# Reshaping an antibody Fv against a Neoehrlichia frataxin-like protein

The target was a frataxin-like domain protein from Neoehrlichia, possibly one domain of a longer chain: MVKSLSISQFQNLACESLNSLLFLIENADYNNVLECDSYEGLIKIASEKNEYVISKHDFSMQIWVSSPLSGSVRFSYDSDLKIWCNEAGCNLVEFIKKEMHLLFNIVI

The starting binder was an antibody Fv: VH: EVQLVQSGAEVKKPGSSVKVSCKASGYDITDSLMHWVRQAPGQSLEWIGYIQPDNGKTDYNQKFKNRATLTVDNPTNTAYMELSSLRSEDTAFYYCVNHYDGNSYWGQGTLVTVSS VL: DIQLTQSPSTLSASVGDRVTITCRASESTISRALKTYTWFQQKPGKAPKLLMYAADELQSGVPSRFSGSGSGTEFTLTISSLQPDDFATYYCQQLLGNRSSFGQGTKVEVK

This is the structural model for those sequences.
Amino acid sequence: MVKSLSISQFQNLACESLNSLLFLIENADYNNVLECDSYEGLIKIASEKNEYVISKHDFSMQIWVSSPLSGSVRFSYDSDLKIWCNEAGCNLVEFIKKEMHLLFNIVI
Amino acid sequence: EVQLVQSGAEVKKPGSSVKVSCKASGYDITDSLMHWVRQAPGQSLEWIGYIQPDNGKTDYNQKFKNRATLTVDNPTNTAYMELSSLRSEDTAFYYCVNHYDGNSYWGQGTLVTVSS
Amino acid sequence: DIQLTQSPSTLSASVGDRVTITCRASESTISRALKTYTWFQQKPGKAPKLLMYAADELQSGVPSRFSGSGSGTEFTLTISSLQPDDFATYYCQQLLGNRSSFGQGTKVEVK
């Protein structure tokens, strides 16, 4: 059995995933309807009426999404699948793709 | 079964230093953060700082920044907290705390008594 | 560093009472999403025990009579029907990133 993530491994994967998500969203926002901000371990994606916050949490080794549609959703890293999964089995990237489409009509 | 076992009680004079050890078992300390917290008898909890053992990164409560030093010895799976320039108000139980995967594991506490 | 204020500082209650403890953080307009609230229970002579993580996630083995709620700068811990084992001191903790602050504690004692 491969050992669980170390804190450094988690930090690197989470920051890489946040940066990758931000890049995908910014490049897909052709109509410039979103304002995107980046901080260490956090990205904020906002429109006039809606705000997403996506952040890493070292205590739980999770990525948390604060969604205006779904509320608080928490993703843990699956080392075998190499993806971030929530309790419902949905991966982080697909979750964000779906909500960007539903709320902003942005196709990633 | 994560366990944190701390060194024994200490009696110190004002102006001296103390170094408390915290030996971990059941996990590798390089896998997570180690926090230090103190509690004066009958008082509230007070955060001292943390160390990330795998890279040595530290951060401190501003109150302790110039007096506390957190270190690790990774081969022995042991963390250390040193507090210098001791005063009577530093009399407290000192705890090492491992926050890992949504859980919080505490050492048994080390009483440090500072008196003349 | 962040200041946390718990209220009340001391609470006298009887078995069966509903008990509510409030933790309020000093206002911060930055990094709200990086804040994590936890609740600890401490009995005399013991290290604190984690009760709740993230304001509402109950730890394994903690009775369902404990619940948490809140958002922003104010969070609550509720004991729906106080039991003899619940007479203890309760602390809230806020993590901002990995920096930690504790409330001053709430002692729940027999009325």

HC and LC denote the binder's heavy and light chains, each numbered sequentially rather than by an antibody scheme. Every structure and outcome here was computed, and none was measured.

The site spanned the target's N-terminal helix, a short helix at Asp58 to Ser60, and neighboring strands. Target Ile7 lay against HC Leu33 and Gln52, while both binder chains surrounded target Phe59. The LC also reached across the strands to target Leu42, Val53, Trp64 and Arg74. The starting design served as the first lead.

## Trial 1: LC Asn98 to Tyr

LC Asn98, in CDR-L3, hydrogen-bonded to target Asp58 and rested against it. With Tyr there, predicted affinity decreased sharply, and the starting design remained the current lead. The variant could not be placed reliably on the target, so its contacts were unknown. A large ring may not have fitted the space occupied by a compact amide.

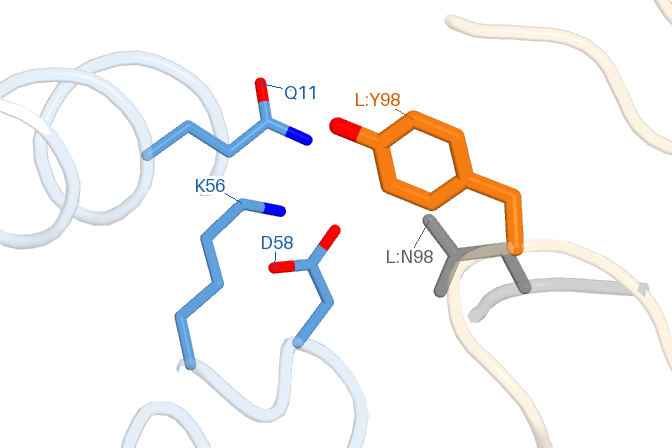
LC Asn98 (gray) to Tyr (orange), with the variant laid onto the earlier pose near target Gln11, Lys56 and Asp58 (blue). Here and below, any dashes link polar atoms that lie close in one sampled model; only those that persist from model to model count as bonds in the text.

## Trial 2: LC Ser31 to Asp and LC Lys35 to Ala

Both positions were in CDR-L1, where Ser31 had no consistent target contact and Lys35 only grazed target His57. Predicted affinity increased, and the pair was carried forward.

Asp31 also made no lasting contact, and Ala35 brushed target His57 and Trp64. Hydrogen bonds from LC Thr36 to target His57 and from LC Tyr53 to target Ser60 disappeared. These contacts did not explain the gain, and neither substitution could be credited alone.

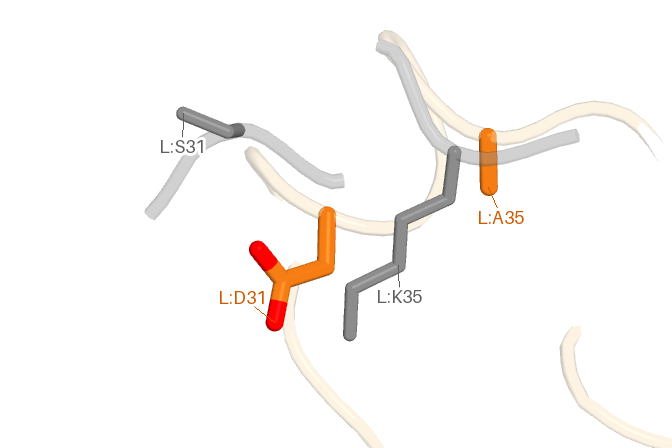
LC Ser31 to Asp and Lys35 to Ala, with no target residue near enough to draw.

## Trial 3: LC Ala55 to Ile

LC Ala55, in CDR-L2, did not regularly touch the target. Replacing it with Ile was expected to help binding, and this variant became the current lead.

Ile55 packed against target Trp64, and HC Tyr100 gained contact with target Asp58. A branched hydrophobic side chain plausibly suited this spot beside an indole ring, although the new Trp64 contact need not have been the source of the gain.

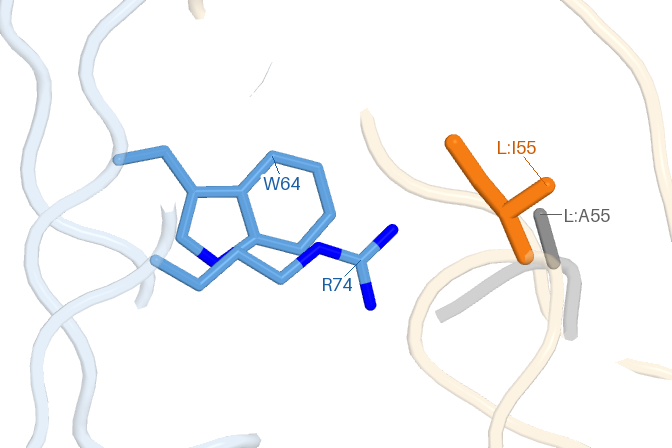
LC Ala55 to Ile beside target Trp64 and Arg74.

## Trial 4: LC Asn98 to Ser

This trial shortened LC Asn98, which both hydrogen-bonded to and packed against target Asp58. Predicted affinity decreased, so Asn stayed.

Ser kept the hydrogen bond but lost the packing. Together with the Tyr result, this suggested that fit mattered here, with Ser too small and Tyr too large.

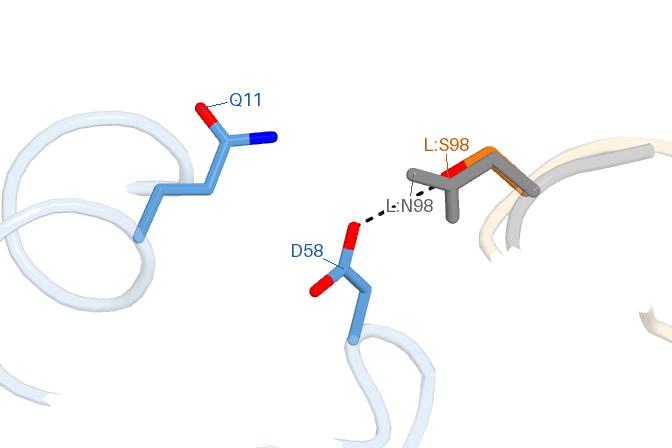
LC Asn98 to Ser near target Gln11 and Asp58.

## Trial 5: HC Asp101 to Gly

In the current lead, HC Asp101 of CDR-H3 hydrogen-bonded to target Ser4, lay against target Met61 and shared a backbone hydrogen bond with target Phe59. The substitution to Gly increased predicted affinity and was kept.

Only the backbone bond survived at this position. Elsewhere, HC Gln52 lost its hydrogen bond to target Ser8, and HC Tyr100 lost one to the target Ile7 backbone. Contacts therefore did not account for the improvement. Gly may have eased the loop's conformation or avoided the cost of stripping water from a carboxylate.

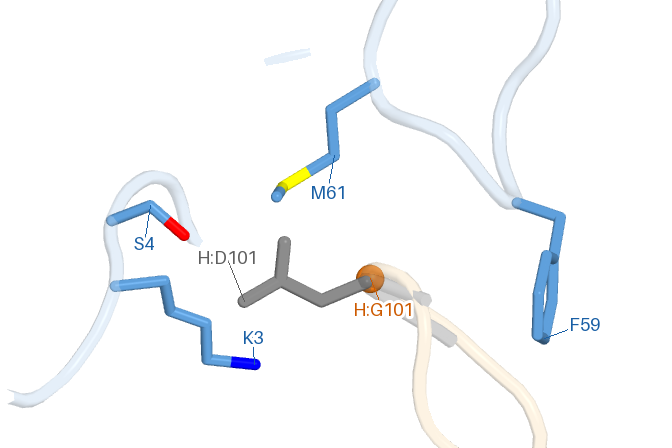
HC Asp101 to Gly with target Lys3, Ser4, Phe59 and Met61.

## Trial 6: LC Tyr53 to Trp

LC Tyr53, a framework residue just before CDR-L2, packed against target Phe59 and Ser60. Trp was expected to hurt binding and was not adopted.

The larger ring touched the same residues. HC Tyr100 regained its bond to the target Ile7 backbone, while LC Ile55 came away from target Trp64. The indole may have disturbed the local fit without reaching any new partner.

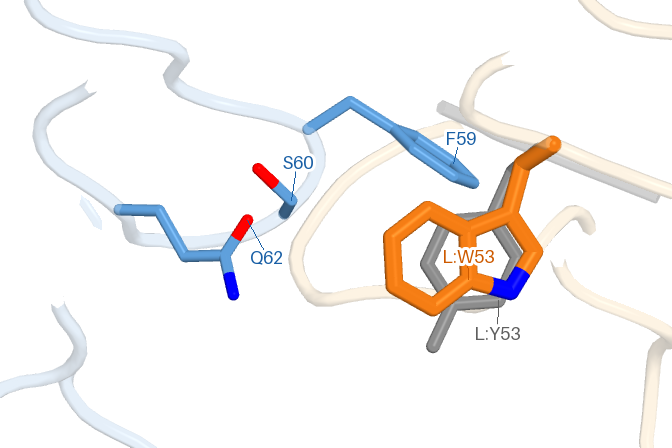
LC Tyr53 to Trp beside target Phe59, Ser60 and Gln62.

## Trial 7: HC Ser32 to Leu

HC Ser32, in CDR-H1, made only glancing contact with target Ile7. Leu brought a large decrease in predicted affinity, and the current lead stood.

No dependable model of the complex emerged. Although Leu seemed a natural partner for Ile, it may have crowded the loop or the neighbors already holding target Ile7. A light contact did not necessarily mean there was space to fill.

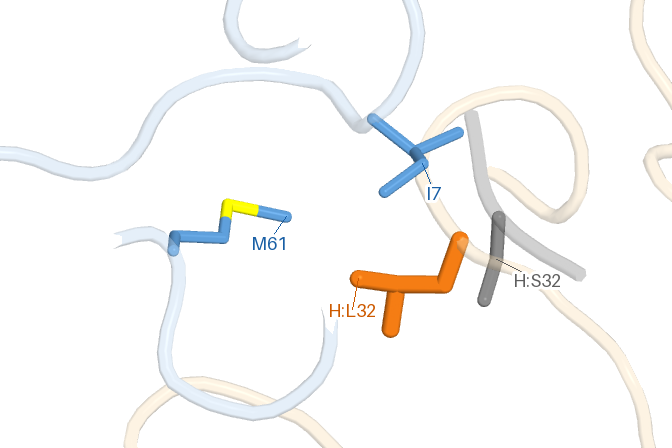
HC Ser32 to Leu near target Ile7 and Met61.

## Trial 8: LC Ala54 to Tyr and LC Glu57 to Gln

In CDR-L2, Ala54 sat against target Trp64 and hydrogen-bonded through its backbone to target Arg74. Glu57 formed a salt bridge with that Arg but also lay near the like-charged target Glu87. Together, the substitutions were expected to hurt binding badly, and both were dropped.

Tyr54 packed against target Ser60 and Trp64 and hydrogen-bonded to Ser60, and HC Tyr100 again bonded to the target Ile7 backbone. However, Gln57 only skimmed target Arg74, and LC Asp56 lost its salt bridge too. LC Tyr53 and Ile55 parted from target Ser60 and Trp64, respectively. Lost charge pairing, added bulk or both could have been responsible.

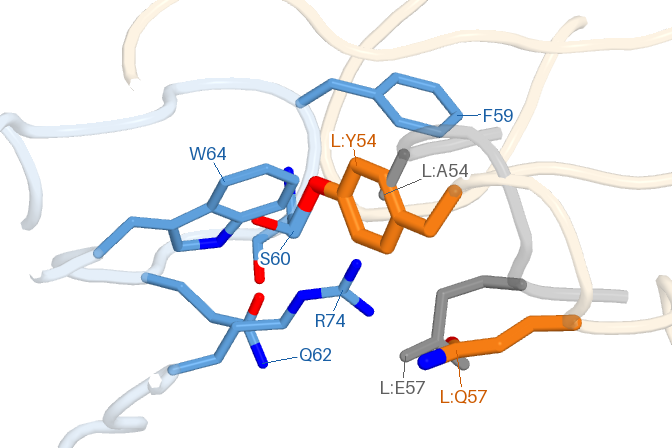
LC Ala54 to Tyr and Glu57 to Gln with target Phe59, Ser60, Gln62, Trp64 and Arg74.

## Trial 9: HC Asp31 to Gly and HC Tyr100 to Ser

HC Asp31, in CDR-H1, rested on target Ser6 and shared a backbone hydrogen bond with target Ile7. HC Tyr100, in CDR-H3, packed against target Ser6, Ile7, Asp58 and Met61 and hydrogen-bonded to the target backbone at Leu5 and Ser6. Predicted affinity decreased steeply, leaving the current lead unchanged.

The variant's placement was too uncertain to show contacts. Removing a ring that bridged the target's N-terminal region and short helix was a plausible cause, but Gly31 could also have contributed.

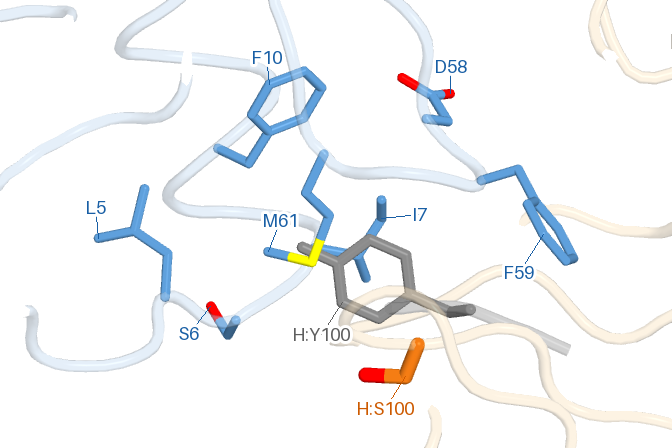
HC Tyr100 to Ser among target Leu5, Ser6, Ile7, Phe10, Asp58, Phe59 and Met61.

## Trial 10: HC Tyr100 to Leu

Here HC Tyr100, with its broad packing and its bonds to the target Leu5 and Ser6 backbone, was replaced alone. Leu was expected to hurt binding severely, so Tyr was retained.

Leu still touched target Ile7 and Met61 but lost the hydrogen bonds and the contacts with target Ser6 and Asp58. HC Gln52 recovered its bond to target Ser8, while LC Tyr53 slipped off target Ser60. Hydrophobicity alone appeared insufficient, and the position probably needed the reach of the ring and its polar tip.

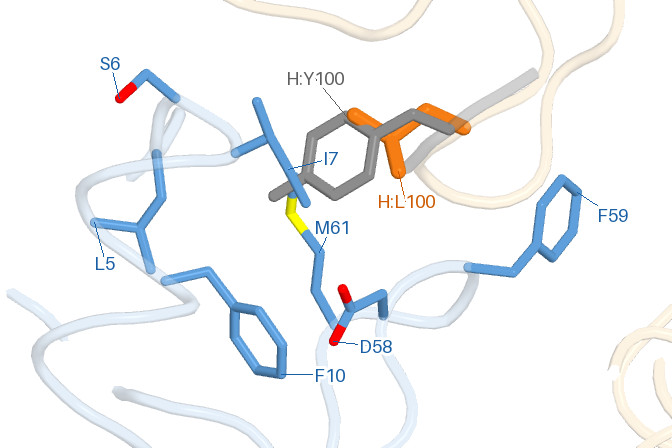
HC Tyr100 to Leu among target Leu5, Ser6, Ile7, Phe10, Asp58, Phe59 and Met61.

## Trial 11: HC Asp31 to Ser and LC Ile55 to Arg

HC Asp31 contacted target Ser6 and the Ile7 backbone, while LC Ile55 leaned on target Trp64. The pair produced a large decrease in predicted affinity and was set aside.

The binder shifted on the target. HC Ser31 hydrogen-bonded to target Ser4 and the Leu5 backbone, and HC Thr30, Gln52 and Asp54 gained bonds to target Ile7, Ser8 and Ser6, respectively. Yet HC Tyr100 lost its hold on target Leu5 and Ser6, and LC Arg55 found no stable partner. The new bonds apparently did not compensate, and positive charge near target Arg74 may have been unfavorable. The two substitutions' effects could not be separated.

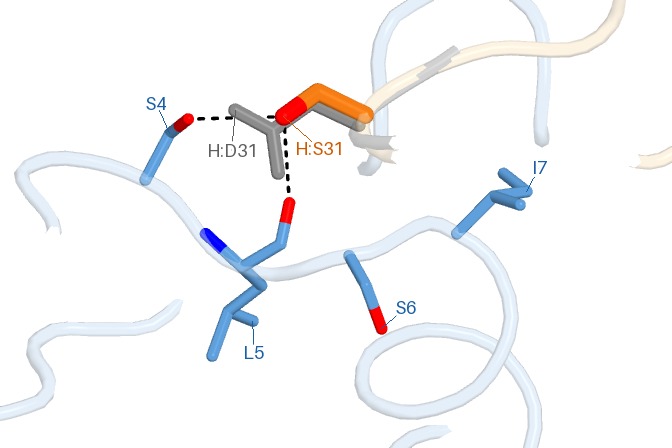
HC Asp31 to Ser, with the earlier binder laid onto the new pose near target Ser4, Leu5, Ser6 and Ile7.

## Trial 12: LC Tyr53 to Phe

This substitution removed the hydroxyl from LC Tyr53, whose ring lay against target Phe59 and Ser60. Predicted affinity was essentially unchanged, and Tyr stayed.

Phe preserved both contacts. The hydroxyl seemed dispensable, and the contrast with Trp pointed to ring size as the important feature.

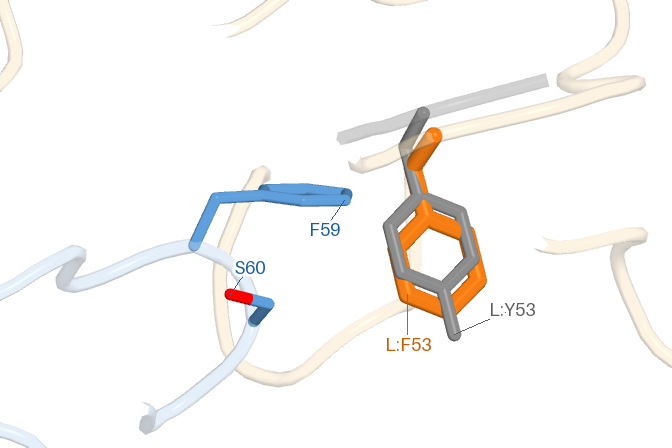
LC Tyr53 to Phe beside target Phe59 and Ser60.

## Trial 13: LC Ala33 to Leu

LC Ala33, in CDR-L1, packed against target Val53, and its backbone hydrogen-bonded to target Ser55 and His57. Leu was expected neither to help nor to hurt binding appreciably, and it was not carried forward.

It kept the Val53 contact but lost the hydrogen bonds. Extra hydrophobic surface may have offset that loss.

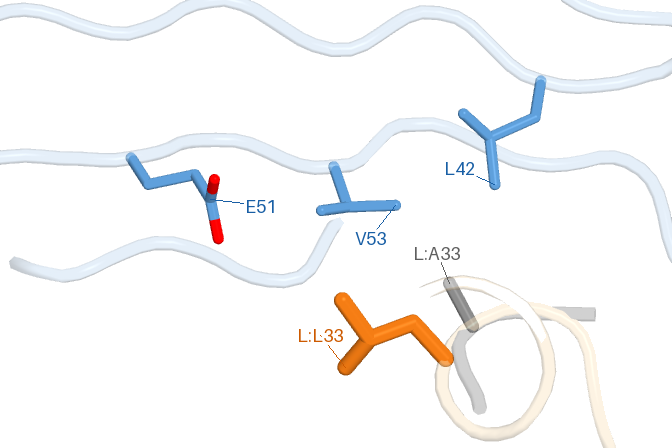
LC Ala33 to Leu near target Leu42, Glu51 and Val53.

## Trial 14: LC Asn98 to Asp

LC Asn98, hydrogen-bonded to and nestled against target Asp58, was exchanged for its acidic counterpart. Predicted affinity held about level, so the current lead remained.

Asp kept the packing, lost the hydrogen bond and put like charges close together. That this was tolerated, whereas Ser and Tyr were not, suggested that size and shape mattered more here than the hydrogen bond.

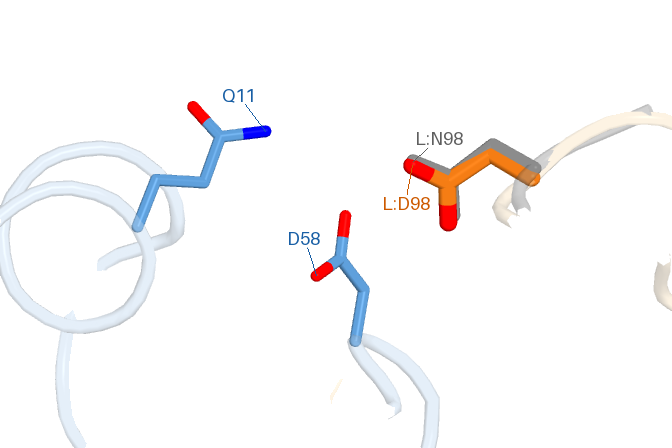
LC Asn98 to Asp near target Gln11 and Asp58.

## Trial 15: LC Ile55 to Val

LC Ile55, which packed against target Trp64, was trimmed to Val. There was little change in predicted affinity, and Ile was kept.

Val no longer packed on target Trp64 and only brushed target Arg74. Direct Trp64 contact was thus unlikely to explain all of Ile's advantage over Ala. The branching shared by Ile and Val may instead have supported the loop's shape.

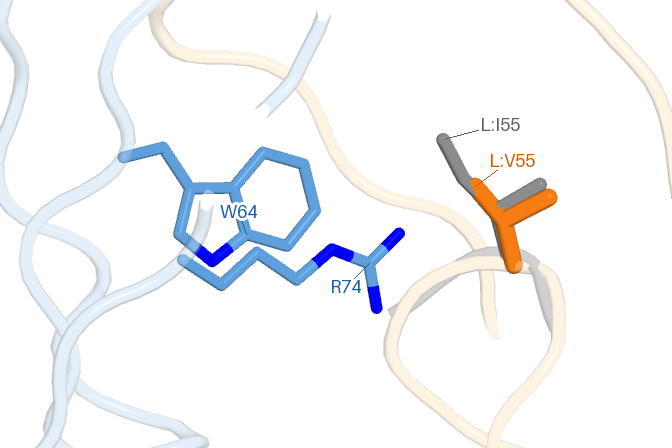
LC Ile55 to Val beside target Trp64 and Arg74.

## The best design and what the target favors

The best design was the lead from trial 5: VH: EVQLVQSGAEVKKPGSSVKVSCKASGYDITDSLMHWVRQAPGQSLEWIGYIQPDNGKTDYNQKFKNRATLTVDNPTNTAYMELSSLRSEDTAFYYCVNHYGGNSYWGQGTLVTVSS VL: DIQLTQSPSTLSASVGDRVTITCRASESTIDRALATYTWFQQKPGKAPKLLMYAIDELQSGVPSRFSGSGSGTEFTLTISSLQPDDFATYYCQQLLGNRSSFGQGTKVEVK

It carried LC Ser31 to Asp, LC Lys35 to Ala, LC Ala55 to Ile and HC Asp101 to Gly. Its predicted affinity was far higher than that of the starting design, and its interface was modeled with confidence.

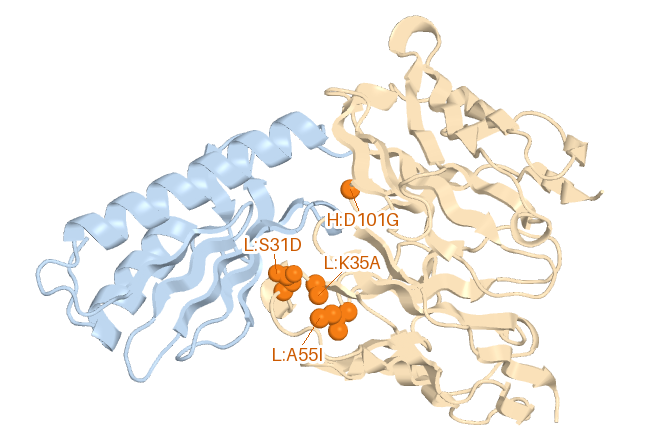
The whole final complex, with the target pale blue, the binder pale orange and side chains that differ from the start as orange spheres.

The predictions favored Tyr at HC 100, bridging the target's N-terminal backbone, Ile7, Asp58 and Met61, followed by Gly at HC 101 bonding to the target Phe59 backbone. They favored Tyr or Phe at LC 53 against target Phe59, Asn or Asp at LC 98 beside target Asp58, and Ile or Val at LC 55 near target Trp64. LC Asp31 and Ala35 were supported only as a pair. Evidence for keeping HC Asp31, LC Ala54 and the acidic LC 56 and 57 facing target Arg74 was weaker, because it came from combined substitutions.

The predictions argued against added bulk at HC 32, LC 53 and LC 98, against shrinking LC 98 to Ser, and against giving up the ring of HC Tyr100. Overall, they favored side chains that fitted the available space over those that simply added hydrogen bonds.